# A greasy strand with a charged rim: nanobody edits against Piso0_000653

How does a binder cover an oily surface ringed by charge? That is the problem this site poses. The target, the Piso0_000653 protein from the yeast family Debaryomycetaceae, offers a strand rich in leucine, isoleucine and phenylalanine, flanked by helices. Acidic and amide side chains surround it, with an arginine nearby. A side chain that suits the oily middle may suit the rim badly, and the reverse.

Target sequence: MKVKFVSIISRDDKPLYIQAFDLDQAEFNDPKNANKFLQYNFLSHMALDILASPISLQIREQQDSTEDNEGVILLFIQEGVTVYGYETSTALKLVIGLGRDDEESRKQENDDKSGNTGNIKAERDGVKRIKDIFMQIHKCYIKAICNPFSNFDDENQGSEEMLQNERFDHNIKRIVNEWNAR

Starting nanobody: EVQLVESGGGLVQPGGSLRLSCAASGFTSDIYIMAWFRQAPGKEREGVSGIVSDTGFKYYADSVKGRFTISSDNAKNTVYLQMNSLRPEDTAVYYCARGSGDIILPFNPDSFYYWGKGTLVTVSS

Predicted structure:
């Protein structure tokens, strides 16, 4: 299972950040990569619509569980991408899409045909892994927002511009790549 | 052909337990929600619990939290609902449903395309 996209939404329901991952490494304008990027942007906007709506309160109530979901929210599944949300105490909204890549699916199918057991995912580890990446993304966000030098130049343009830089994007990519490698 | 077959319903006294099973066959999707819904006489169908196929993420209605436990056996394509501390208000027809296709919204029955025929649970002294 791989993180396909990460999205960050402000308390005022403004998109602050979106990045796609696990795209084909085919360089140039591969139509497959363009279609996946469009899909992930669409999914991020759907997640925003749900989280910003009054329905989000009902969803949270229905998913508050003694099974230690710990504030992780299942928003929806669309076309093999499972979209999870997490709202912080400051009303920042974090969104990830999880799915399988084509290579992972193909390899699992071949292993099954050869008599090897497939990649049977441990039920418990899946939810804890989701919480872990949300916490790492949140820590990365906090470090970016609390940078003293950012407060110096900005007329408080908003947190959107503070997240649109190469260092923040690099850190999110590192977090996702390490999570996807496990 | 795709099928969902529920079993394990019956008559039980208040405070008792039942375990429902839902066997799925004919499906090819790797990522889906298997969910339990219920419908009491004269009431609308309501969500009870669900489980995401690949992460094992589980959710429960407030009315059943701490009493009901959903689980899955992916090798058997079967989902279970362990119902403990049953109450008369749990009396309903319980439906297994599978969400796959364009969009799956938890607890929204309109987003679940595949349904079993249901199994009756009666909690009565």
């Amino acid at each position: 299972m791989k993180v396909k996209f990460v999205s960050i939404i402000s308390r005022d329901d403004k998109p602050l950040y979106i990045q796609a991952f696990d795209l084909d490494q085919a360089e140039f304008n591969d139509p497959k990569n363009a279609n996946k990027f469009l899909q992930y942007n669409f999914l991020s906007h759907m997640a925003l619509d749900i989280l910003a709506s009054p329905i989000s309160l009902q969803i949270r109530e229905q998913q508050d569980s003694t099974e230690d979901n710990e504030g992780v929210i299942l928003l929806f599944i669309q076309e093999g991408v499972t979209v999870y949300g997490y709202e912080t105490s400051t009303a920042l909204k974090l969104v990830i899409g999880l799915g399988r890549d084509d290579e992972e699916s193909r390899k699992q199918e071949n292993d099954d045909k050869s008599g090897n057991t497939g990649n049977i995912k441990a039920e418990r580890d899946g939810v804890k892994r989701i919480k872990d990446i949300f916490m790492q993304i949140h820590k990365c966000y906090i470090k970016a927002i609390c940078n003293p030098f950012s407060n110096f130049d900005d007329e408080n343009q908003g947190s959107e511009e503070m997240l649109q830089n190469e260092r923040f994007d690099h850190n999110i990519k590192r977090i996702v790549n390490e999570w996807n490698a496990r | 052909e795709v099928q969902l077959v529920e079993s394990g319903g019956g008559l039980v006294q208040p405070g008792g337990s039942l375990r429902l099973s839902c066997a799925a066959s004919g499906f090819t999707s790797d990522i889906y929600i298997m969910a339990w819904f219920r419908q009491a006489p004269g009431k609308e169908r309501e969500g009870v619990s669900g489980i995401v196929s690949d992460t094992g993420f589980k959710y429960y209605a407030d009315s059943v939290k701490g009493r009901f436990t959903i689980s899955s056996d992916n090798a058997k394509n079967t989902v279970y609902l362990q119902m403990n501390s049953l109450r008369p208000e749990d009396t309903a027809v319980y439906y297994c449903a599978r969400g796959s296709g364009d969009i799956i919204l938890p607890f929204n029955p309109d987003s679940f395309y595949y349904w079993g025929k249901g199994t009756l649970v009666t909690v009565s002294s």

Both chains are numbered sequentially, so the nanobody numbers follow no antibody scheme. The structures and the binding effects described here are all calculated; nobody has measured them.

In the starting model, binder Phe57 in CDR2 packs on target Leu74, Ile73, Val72 and Tyr84, among others. Binder Ile104 in CDR3 pairs backbone to backbone with target Ile77, and binder Lys58 forms salt bridges with target Glu67 and Glu123. This start is the first parent sequence. Each mutant is compared with the current parent sequence and replaces it only if its predicted binding is better.

## Leu105Ile

Q: Residue 105 sits in CDR3, facing the target's oily strand. Tell me whether the Leu105Ile mutant gains or loses affinity for the target.

A: It gains affinity, by prediction, and the edit joins the parent sequence. Leu105 lightly touches target Ile50, Leu75 and Phe76; Ile105 keeps only the touch on Phe76. Elsewhere, binder Asp102 gains a backbone pairing with target Glu79, while Lys65 loses its contacts with Asp64. The two side chains are equally oily and similar in size, and the contacts do not clearly explain the gain.

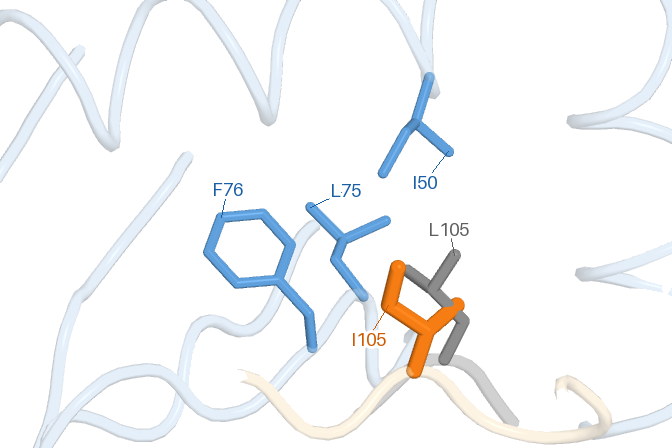
Close-up of Leu105Ile, with the old side chain gray, the new one orange, and target Ile50, Leu75 and Phe76 blue. Throughout, dashed lines are the polar contacts of just the one model drawn; a bond that most other predictions lack is treated as absent in the text.

## Ile33Val with Gly56Glu

Q: One edit trims a CDR1 side chain; the other puts an acid in CDR2. Do Ile33Val and Gly56Glu together improve complementarity at the interface with the target?

A: No, predicted binding worsens, and the parent sequence stands. Val33 still packs on target Ile77, as Ile33 does. Gly56 lightly touches target Glu123, whereas Glu56 has no steady partner. Nearby Phe57 loses its packing on target Gln63, Ile73 and Val127, which probably outweighs new salt bridges from binder Asp54 to Arg100 and Lys65 to Asp64. The pair does not show which edit is responsible.

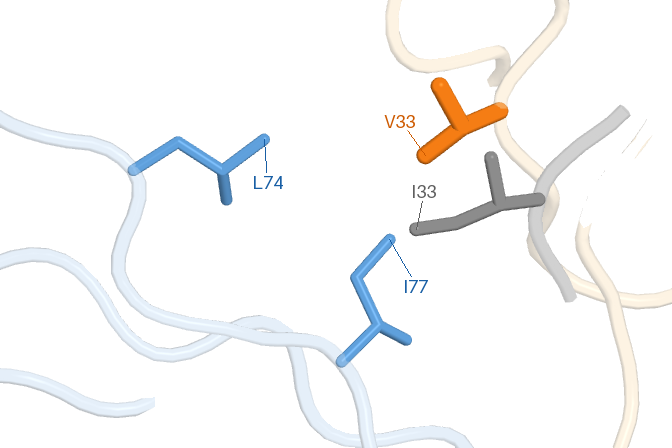
Close-up of Ile33Val, with target Leu74 and Ile77.

## Gly99Ser

Q: Position 99 lies near the start of CDR3. Would Gly99Ser be a gain or a loss for binding to the target?

A: Neither one, as far as the model can tell, so the parent sequence is unchanged. Neither Gly99 nor Ser99 has a steady target contact. A small polar side chain that meets nothing would be expected to change little.

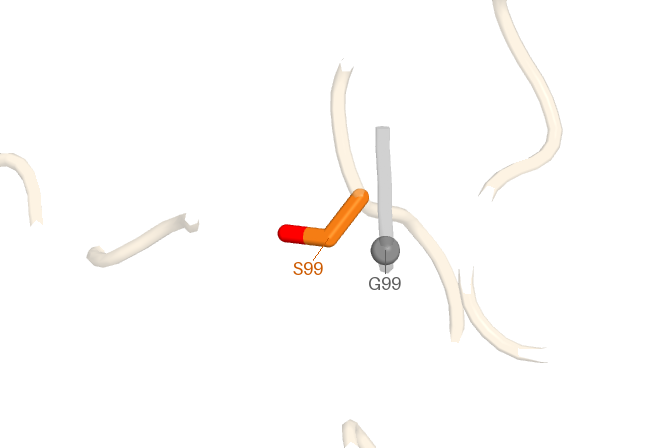
Close-up of Gly99Ser, with no target residue near enough to be drawn.

## Asp30Tyr with Asp102Leu

Q: Two acids are replaced, one in CDR1 by an aromatic and one in CDR3 by an oily side chain. Gain, loss or no change from Asp30Tyr plus Asp102Leu?

A: Loss, according to the prediction, and neither edit is kept. Asp30 forms a salt bridge with target Arg100; Tyr30 packs on Arg100 and Gln108 instead. Asp102 sits close to target Glu79, a like charge, while Leu102 packs on that residue and keeps the backbone pairing. These contacts do not explain the loss, and the two edits cannot be separated here.

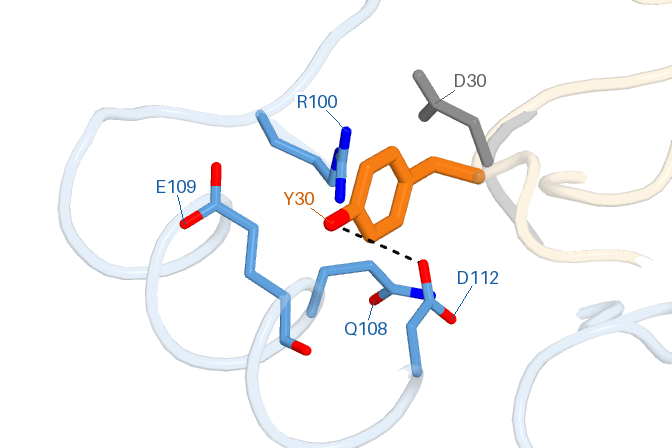
Close-up of Asp30Tyr, with the old binder laid onto the new pose and target Arg100, Gln108, Glu109 and Asp112 drawn.

## Thr55Ile

Q: Thr55, in CDR2, packs on target Met1, Tyr84 and Ile130 and hydrogen-bonds to Tyr84. What verdict would you give Thr55Ile for binding the target?

A: Favourable; predicted binding goes up, and the edit joins the parent sequence. Ile55 gives up the hydrogen bond and the Met1 contact, but packs on target Tyr84, Gly126 and Ile130. Binder Asp54 now hydrogen-bonds to Tyr84. The likely reason is that a larger, fully oily side chain suits this mostly nonpolar pocket better than a hydroxyl does.

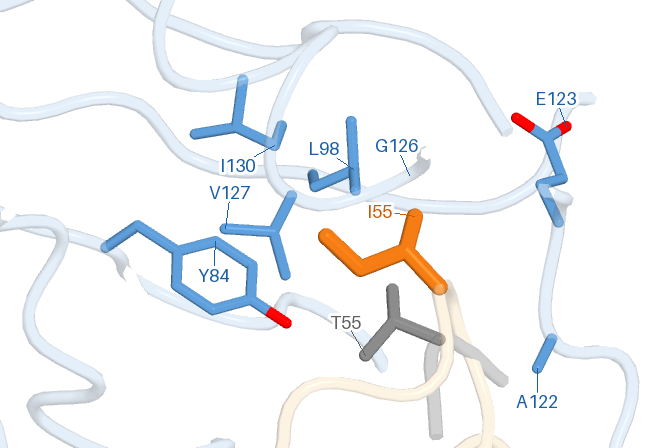
Close-up of Thr55Ile, with target Tyr84, Leu98, Ala122, Glu123, Gly126, Val127 and Ile130.

## Tyr32Arg

Q: Tyr32, in CDR1, packs on target Ile120 and hydrogen-bonds to its backbone. True or false: Tyr32Arg would boost the binder's affinity for the target.

A: False; affinity is predicted to go down, and Tyr32 stays. Arg32 loses both contacts and only grazes target Ile77. Binder Asn74 also drops its hydrogen bond to the Ile120 backbone, and Ser72 its packing there. Arginine probably cannot replace the aromatic packing on an oily isoleucine.

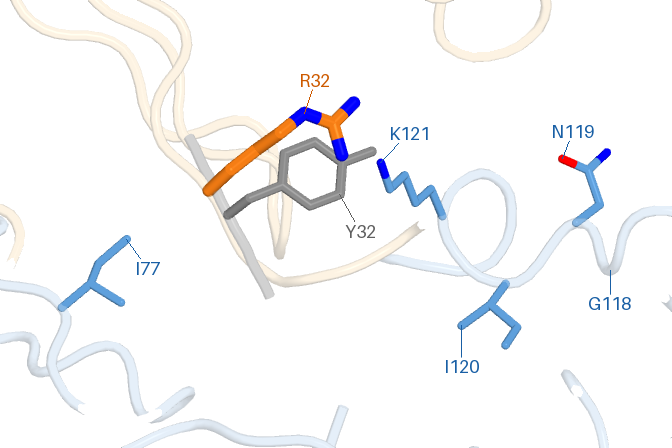
Close-up of Tyr32Arg, with target Ile77, Gly118, Asn119, Ile120 and Lys121.

## Phe107Gly

Q: Phe107, in CDR3, packs on target Gln62. Tell me whether the Phe107Gly mutant gains or loses affinity for the target.

A: Neither; affinity is predicted to hold about level, and the parent sequence keeps Phe107. Gly107 makes only slight contact with Gln62. Around it, binder Ile55 trades Tyr84 for Met1, and Phe57 trades Ile73 for Val127. An aromatic ring resting on a polar amide may simply contribute little here.

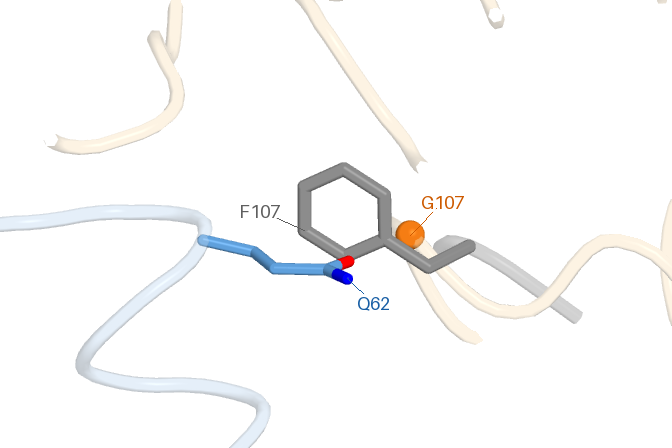
Close-up of Phe107Gly, with target Gln62.

## Asp102Glu

Q: The acid at CDR3 position 102 lightly touches target Ile77, Gln78 and Glu79. Does Asp102Glu improve complementarity at the interface with the target?

A: No, predicted binding is about the same, and the parent sequence keeps Asp102. Glu102 pairs with Glu79 through its backbone, while binder Ser29 loses a backbone hydrogen bond to Arg100. The edit preserves the negative charge, which may be why so little changes.

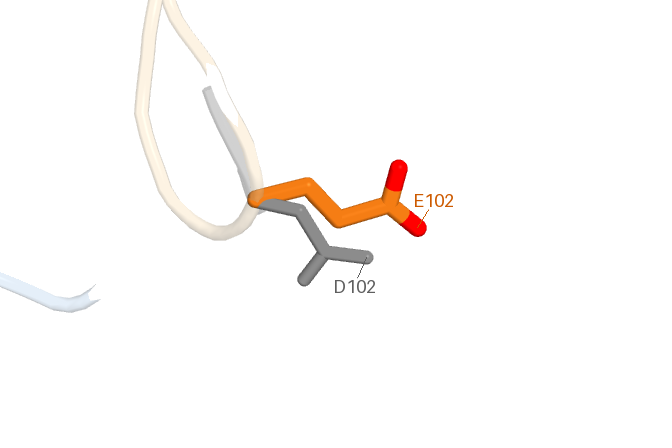
Close-up of Asp102Glu, with no target residue near enough to be drawn.

## Ile104Thr with Phe107Gly

Q: Phe107Gly returns, now joined by an edit to Ile104, which packs on target Ile77 and pairs with its backbone. Would Ile104Thr plus Phe107Gly be a gain or a loss for binding to the target?

A: A gain, by prediction, and both edits enter the parent sequence. Thr104 keeps the backbone pairing but loses the side-chain packing, and Gly107 again barely meets Gln62. The modelled pose shifts: binder Asp30 forms a salt bridge with Arg100, while Gly101 and Tyr60 gain backbone pairings with Glu79 and Gln62. Since Phe107Gly alone was level, the gain seems to need Ile104Thr, alone or in combination. The new pairings may contribute.

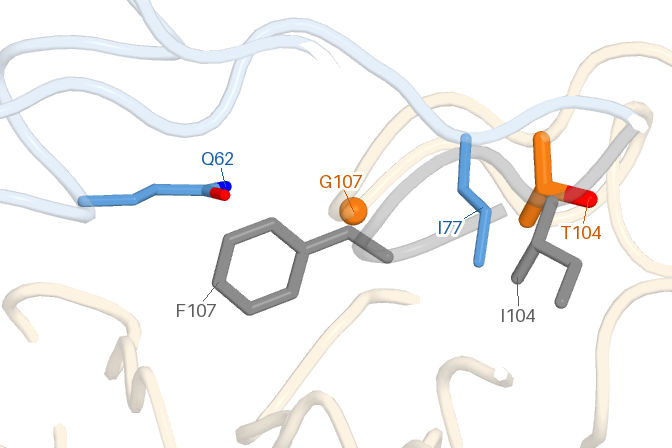
Close-up of Ile104Thr and Phe107Gly, with target Gln62 and Ile77.

## Pro106Arg

Q: Pro106, in CDR3, packs on target Leu74 and Leu75. Gain, loss or no change from Pro106Arg?

A: Loss, and a large one in the prediction, so Pro106 stays. Arg106 packs on target Ile59 and Leu74 and hydrogen-bonds to Gln62, yet the contact with Leu75 goes. Binder Phe57 and Tyr59 both lose their packing on Gln63. The likely cost is placing a long, charged side chain against an oily surface.

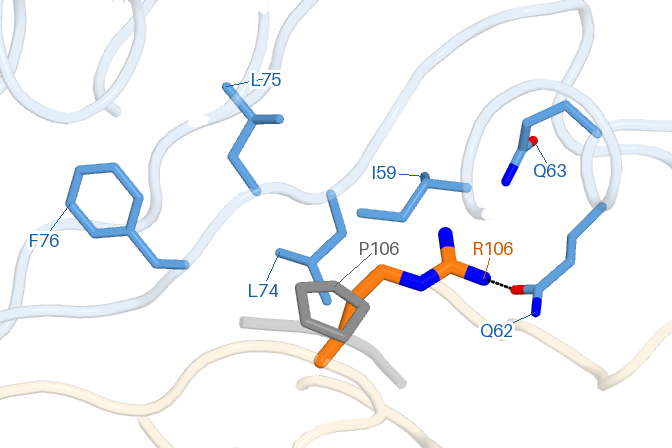
Close-up of Pro106Arg, with target Ile59, Gln62, Gln63, Leu74, Leu75 and Phe76.

## Gly101Thr

Q: Gly101, in CDR3, pairs backbone to backbone with target Glu79. What verdict would you give Gly101Thr for binding the target?

A: Neutral; predicted binding is roughly flat, and Gly101 remains. Thr101 keeps the same pairing. Because the backbone makes this contact, the added side chain probably matters little.

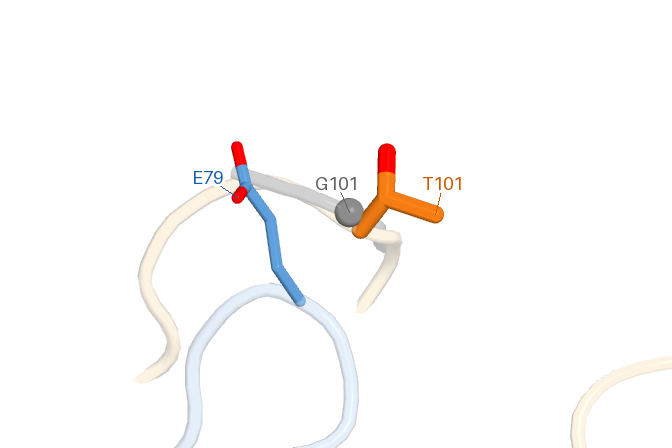
Close-up of Gly101Thr, with target Glu79.

## Thr104Arg

Q: Thr104 now holds target Ile77 through a backbone pairing. True or false: Thr104Arg would boost the binder's affinity for the target.

A: False; affinity is expected to go down, and Thr104 stays. Arg104 loses the pairing with Ile77 and hydrogen-bonds to target Gln78 instead, as the modelled pose shifts. Binder Ile31 moves from Met1, Gly99 and Arg100 onto Ile77. Arginine's bulk and charge probably fit poorly beside the oily strand.

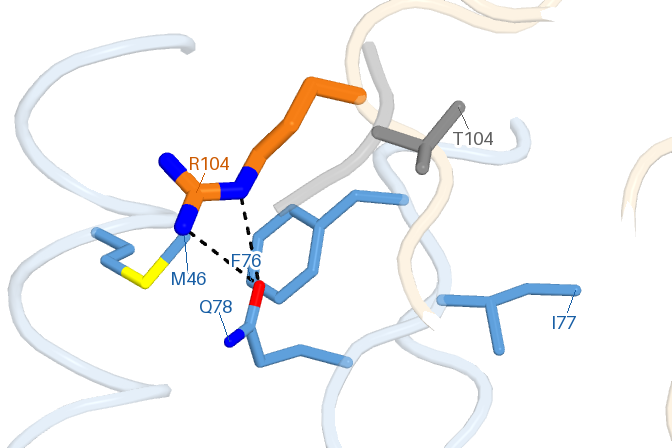
Close-up of Thr104Arg, with target Met46, Phe76, Ile77 and Gln78.

## Phe112Tyr

Q: Position 112 lies late in CDR3. Tell me whether the Phe112Tyr mutant gains or loses affinity for the target.

A: Neither; predicted affinity is about unchanged, and Phe112 is retained. Neither ring has a steady target contact. The edit adds just one hydroxyl, away from the interface, so a small effect is unsurprising.

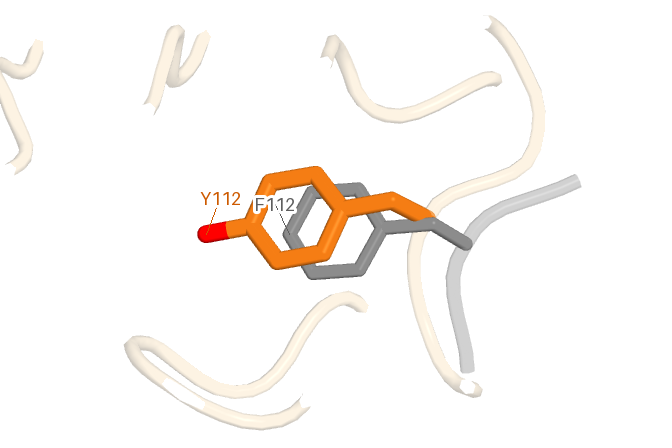
Close-up of Phe112Tyr, with no target residue near enough to be drawn.

## Asp102Gly

Q: This edit removes the side chain at position 102 altogether. Does Asp102Gly improve complementarity at the interface with the target?

A: No, binding is predicted to stay about the same, and Asp102 is kept. Asp102 brushes target Ile77 and Gln78; Gly102 does likewise and also grazes Glu79. The acid's side chain apparently earns little here.

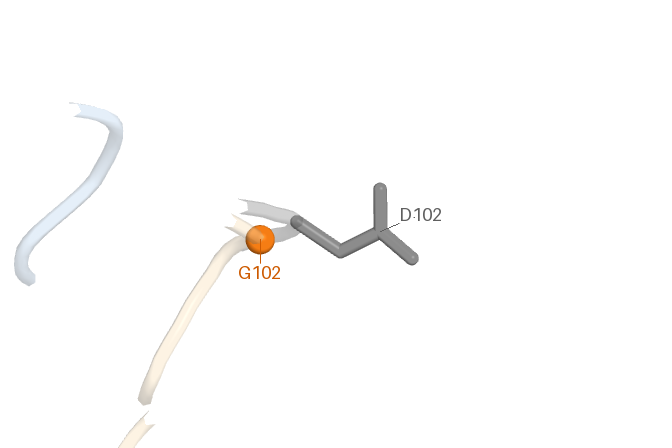
Close-up of Asp102Gly, with no target residue near enough to be drawn.

## Asp30Ala

Q: Asp30, in CDR1, forms a salt bridge with target Arg100. Would Asp30Ala be a gain or a loss for binding to the target?

A: Neither one, to within what the prediction resolves, so Asp30 stays. Ala30 loses the salt bridge but still packs on Arg100. The charge pairing therefore seems to add little net affinity in this model.

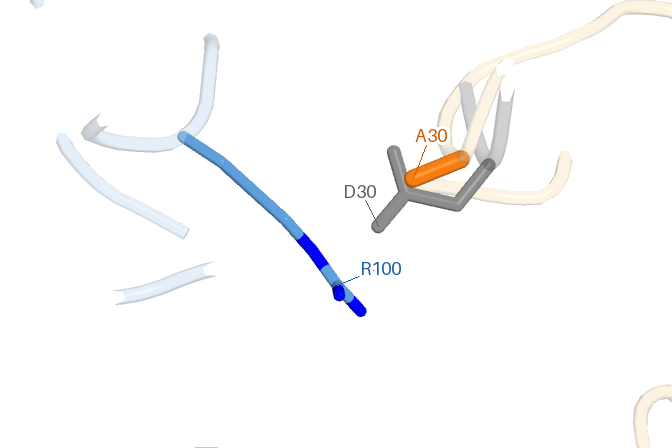
Close-up of Asp30Ala, with target Arg100.

## Gly101Ser

Q: Position 101 is edited again, this time with a smaller hydroxyl side chain. Gain, loss or no change from Gly101Ser?

A: No change of note is predicted, and Gly101 stays in the parent sequence. Ser101 preserves the backbone pairing with target Glu79, again suggesting that the side chain has little influence.

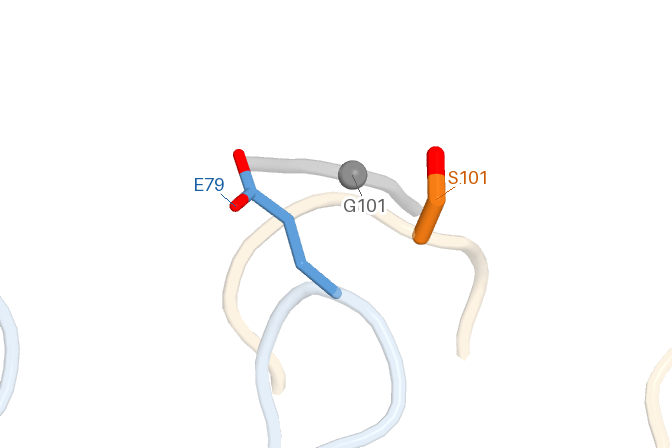
Close-up of Gly101Ser, with target Glu79.

## The best design

The best design carries Thr55Ile, Ile104Thr, Leu105Ile and Phe107Gly. Its predicted binding is far better than the start's.

Final nanobody: EVQLVESGGGLVQPGGSLRLSCAASGFTSDIYIMAWFRQAPGKEREGVSGIVSDIGFKYYADSVKGRFTISSDNAKNTVYLQMNSLRPEDTAVYYCARGSGDITIPGNPDSFYYWGKGTLVTVSS

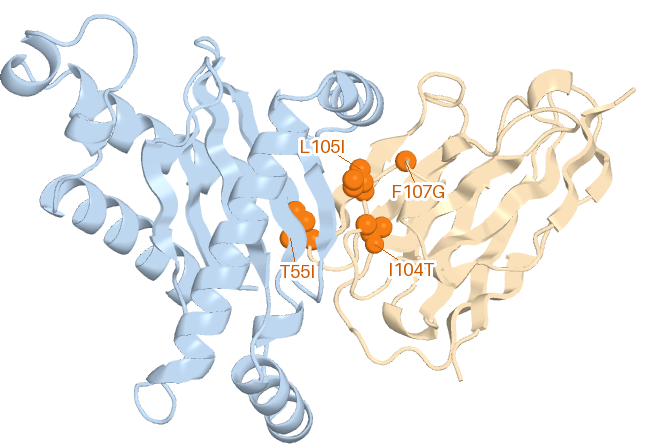
The whole final complex, with the target pale blue, the binder pale orange, and the side chains that differ from the start shown as orange spheres.

## What this target wants from a binder

The predictions favor oily side chains over the strand and its neighbouring helix. Ile55 fits beside target Tyr84, Gly126, Val127 and Ile130, and Ile105 reaches Ile50 and Ile59 in the final model. Phe57 spans Leu74, Ile73, Val72 and Tyr84, and Ile103 packs on Met46 and Phe76, though neither position was edited. Pro106 rests on Leu74 and Leu75 and should stay compact and uncharged: arginine there is the costliest edit.

Not every position wants grease. At 104, threonine keeps the backbone pairing with Ile77 and arginine loses it; threonine's advantage over isoleucine was seen only alongside Phe107Gly. Position 101 also works through its backbone, and accepts glycine, serine or threonine.

Some positions are forgiving. Position 102 tolerates aspartate, glutamate or glycine, and position 30 takes aspartate or alanine. Leu102 and Tyr30 appeared only together, in a losing mutant, so neither can be blamed alone. Tyr32 is favored over arginine, though its contact with Ile120 does not feature in the final interface.

Above all, avoid arginine at positions 32, 104 and 106. In each case it was predicted to weaken binding, even where it found a new hydrogen bond.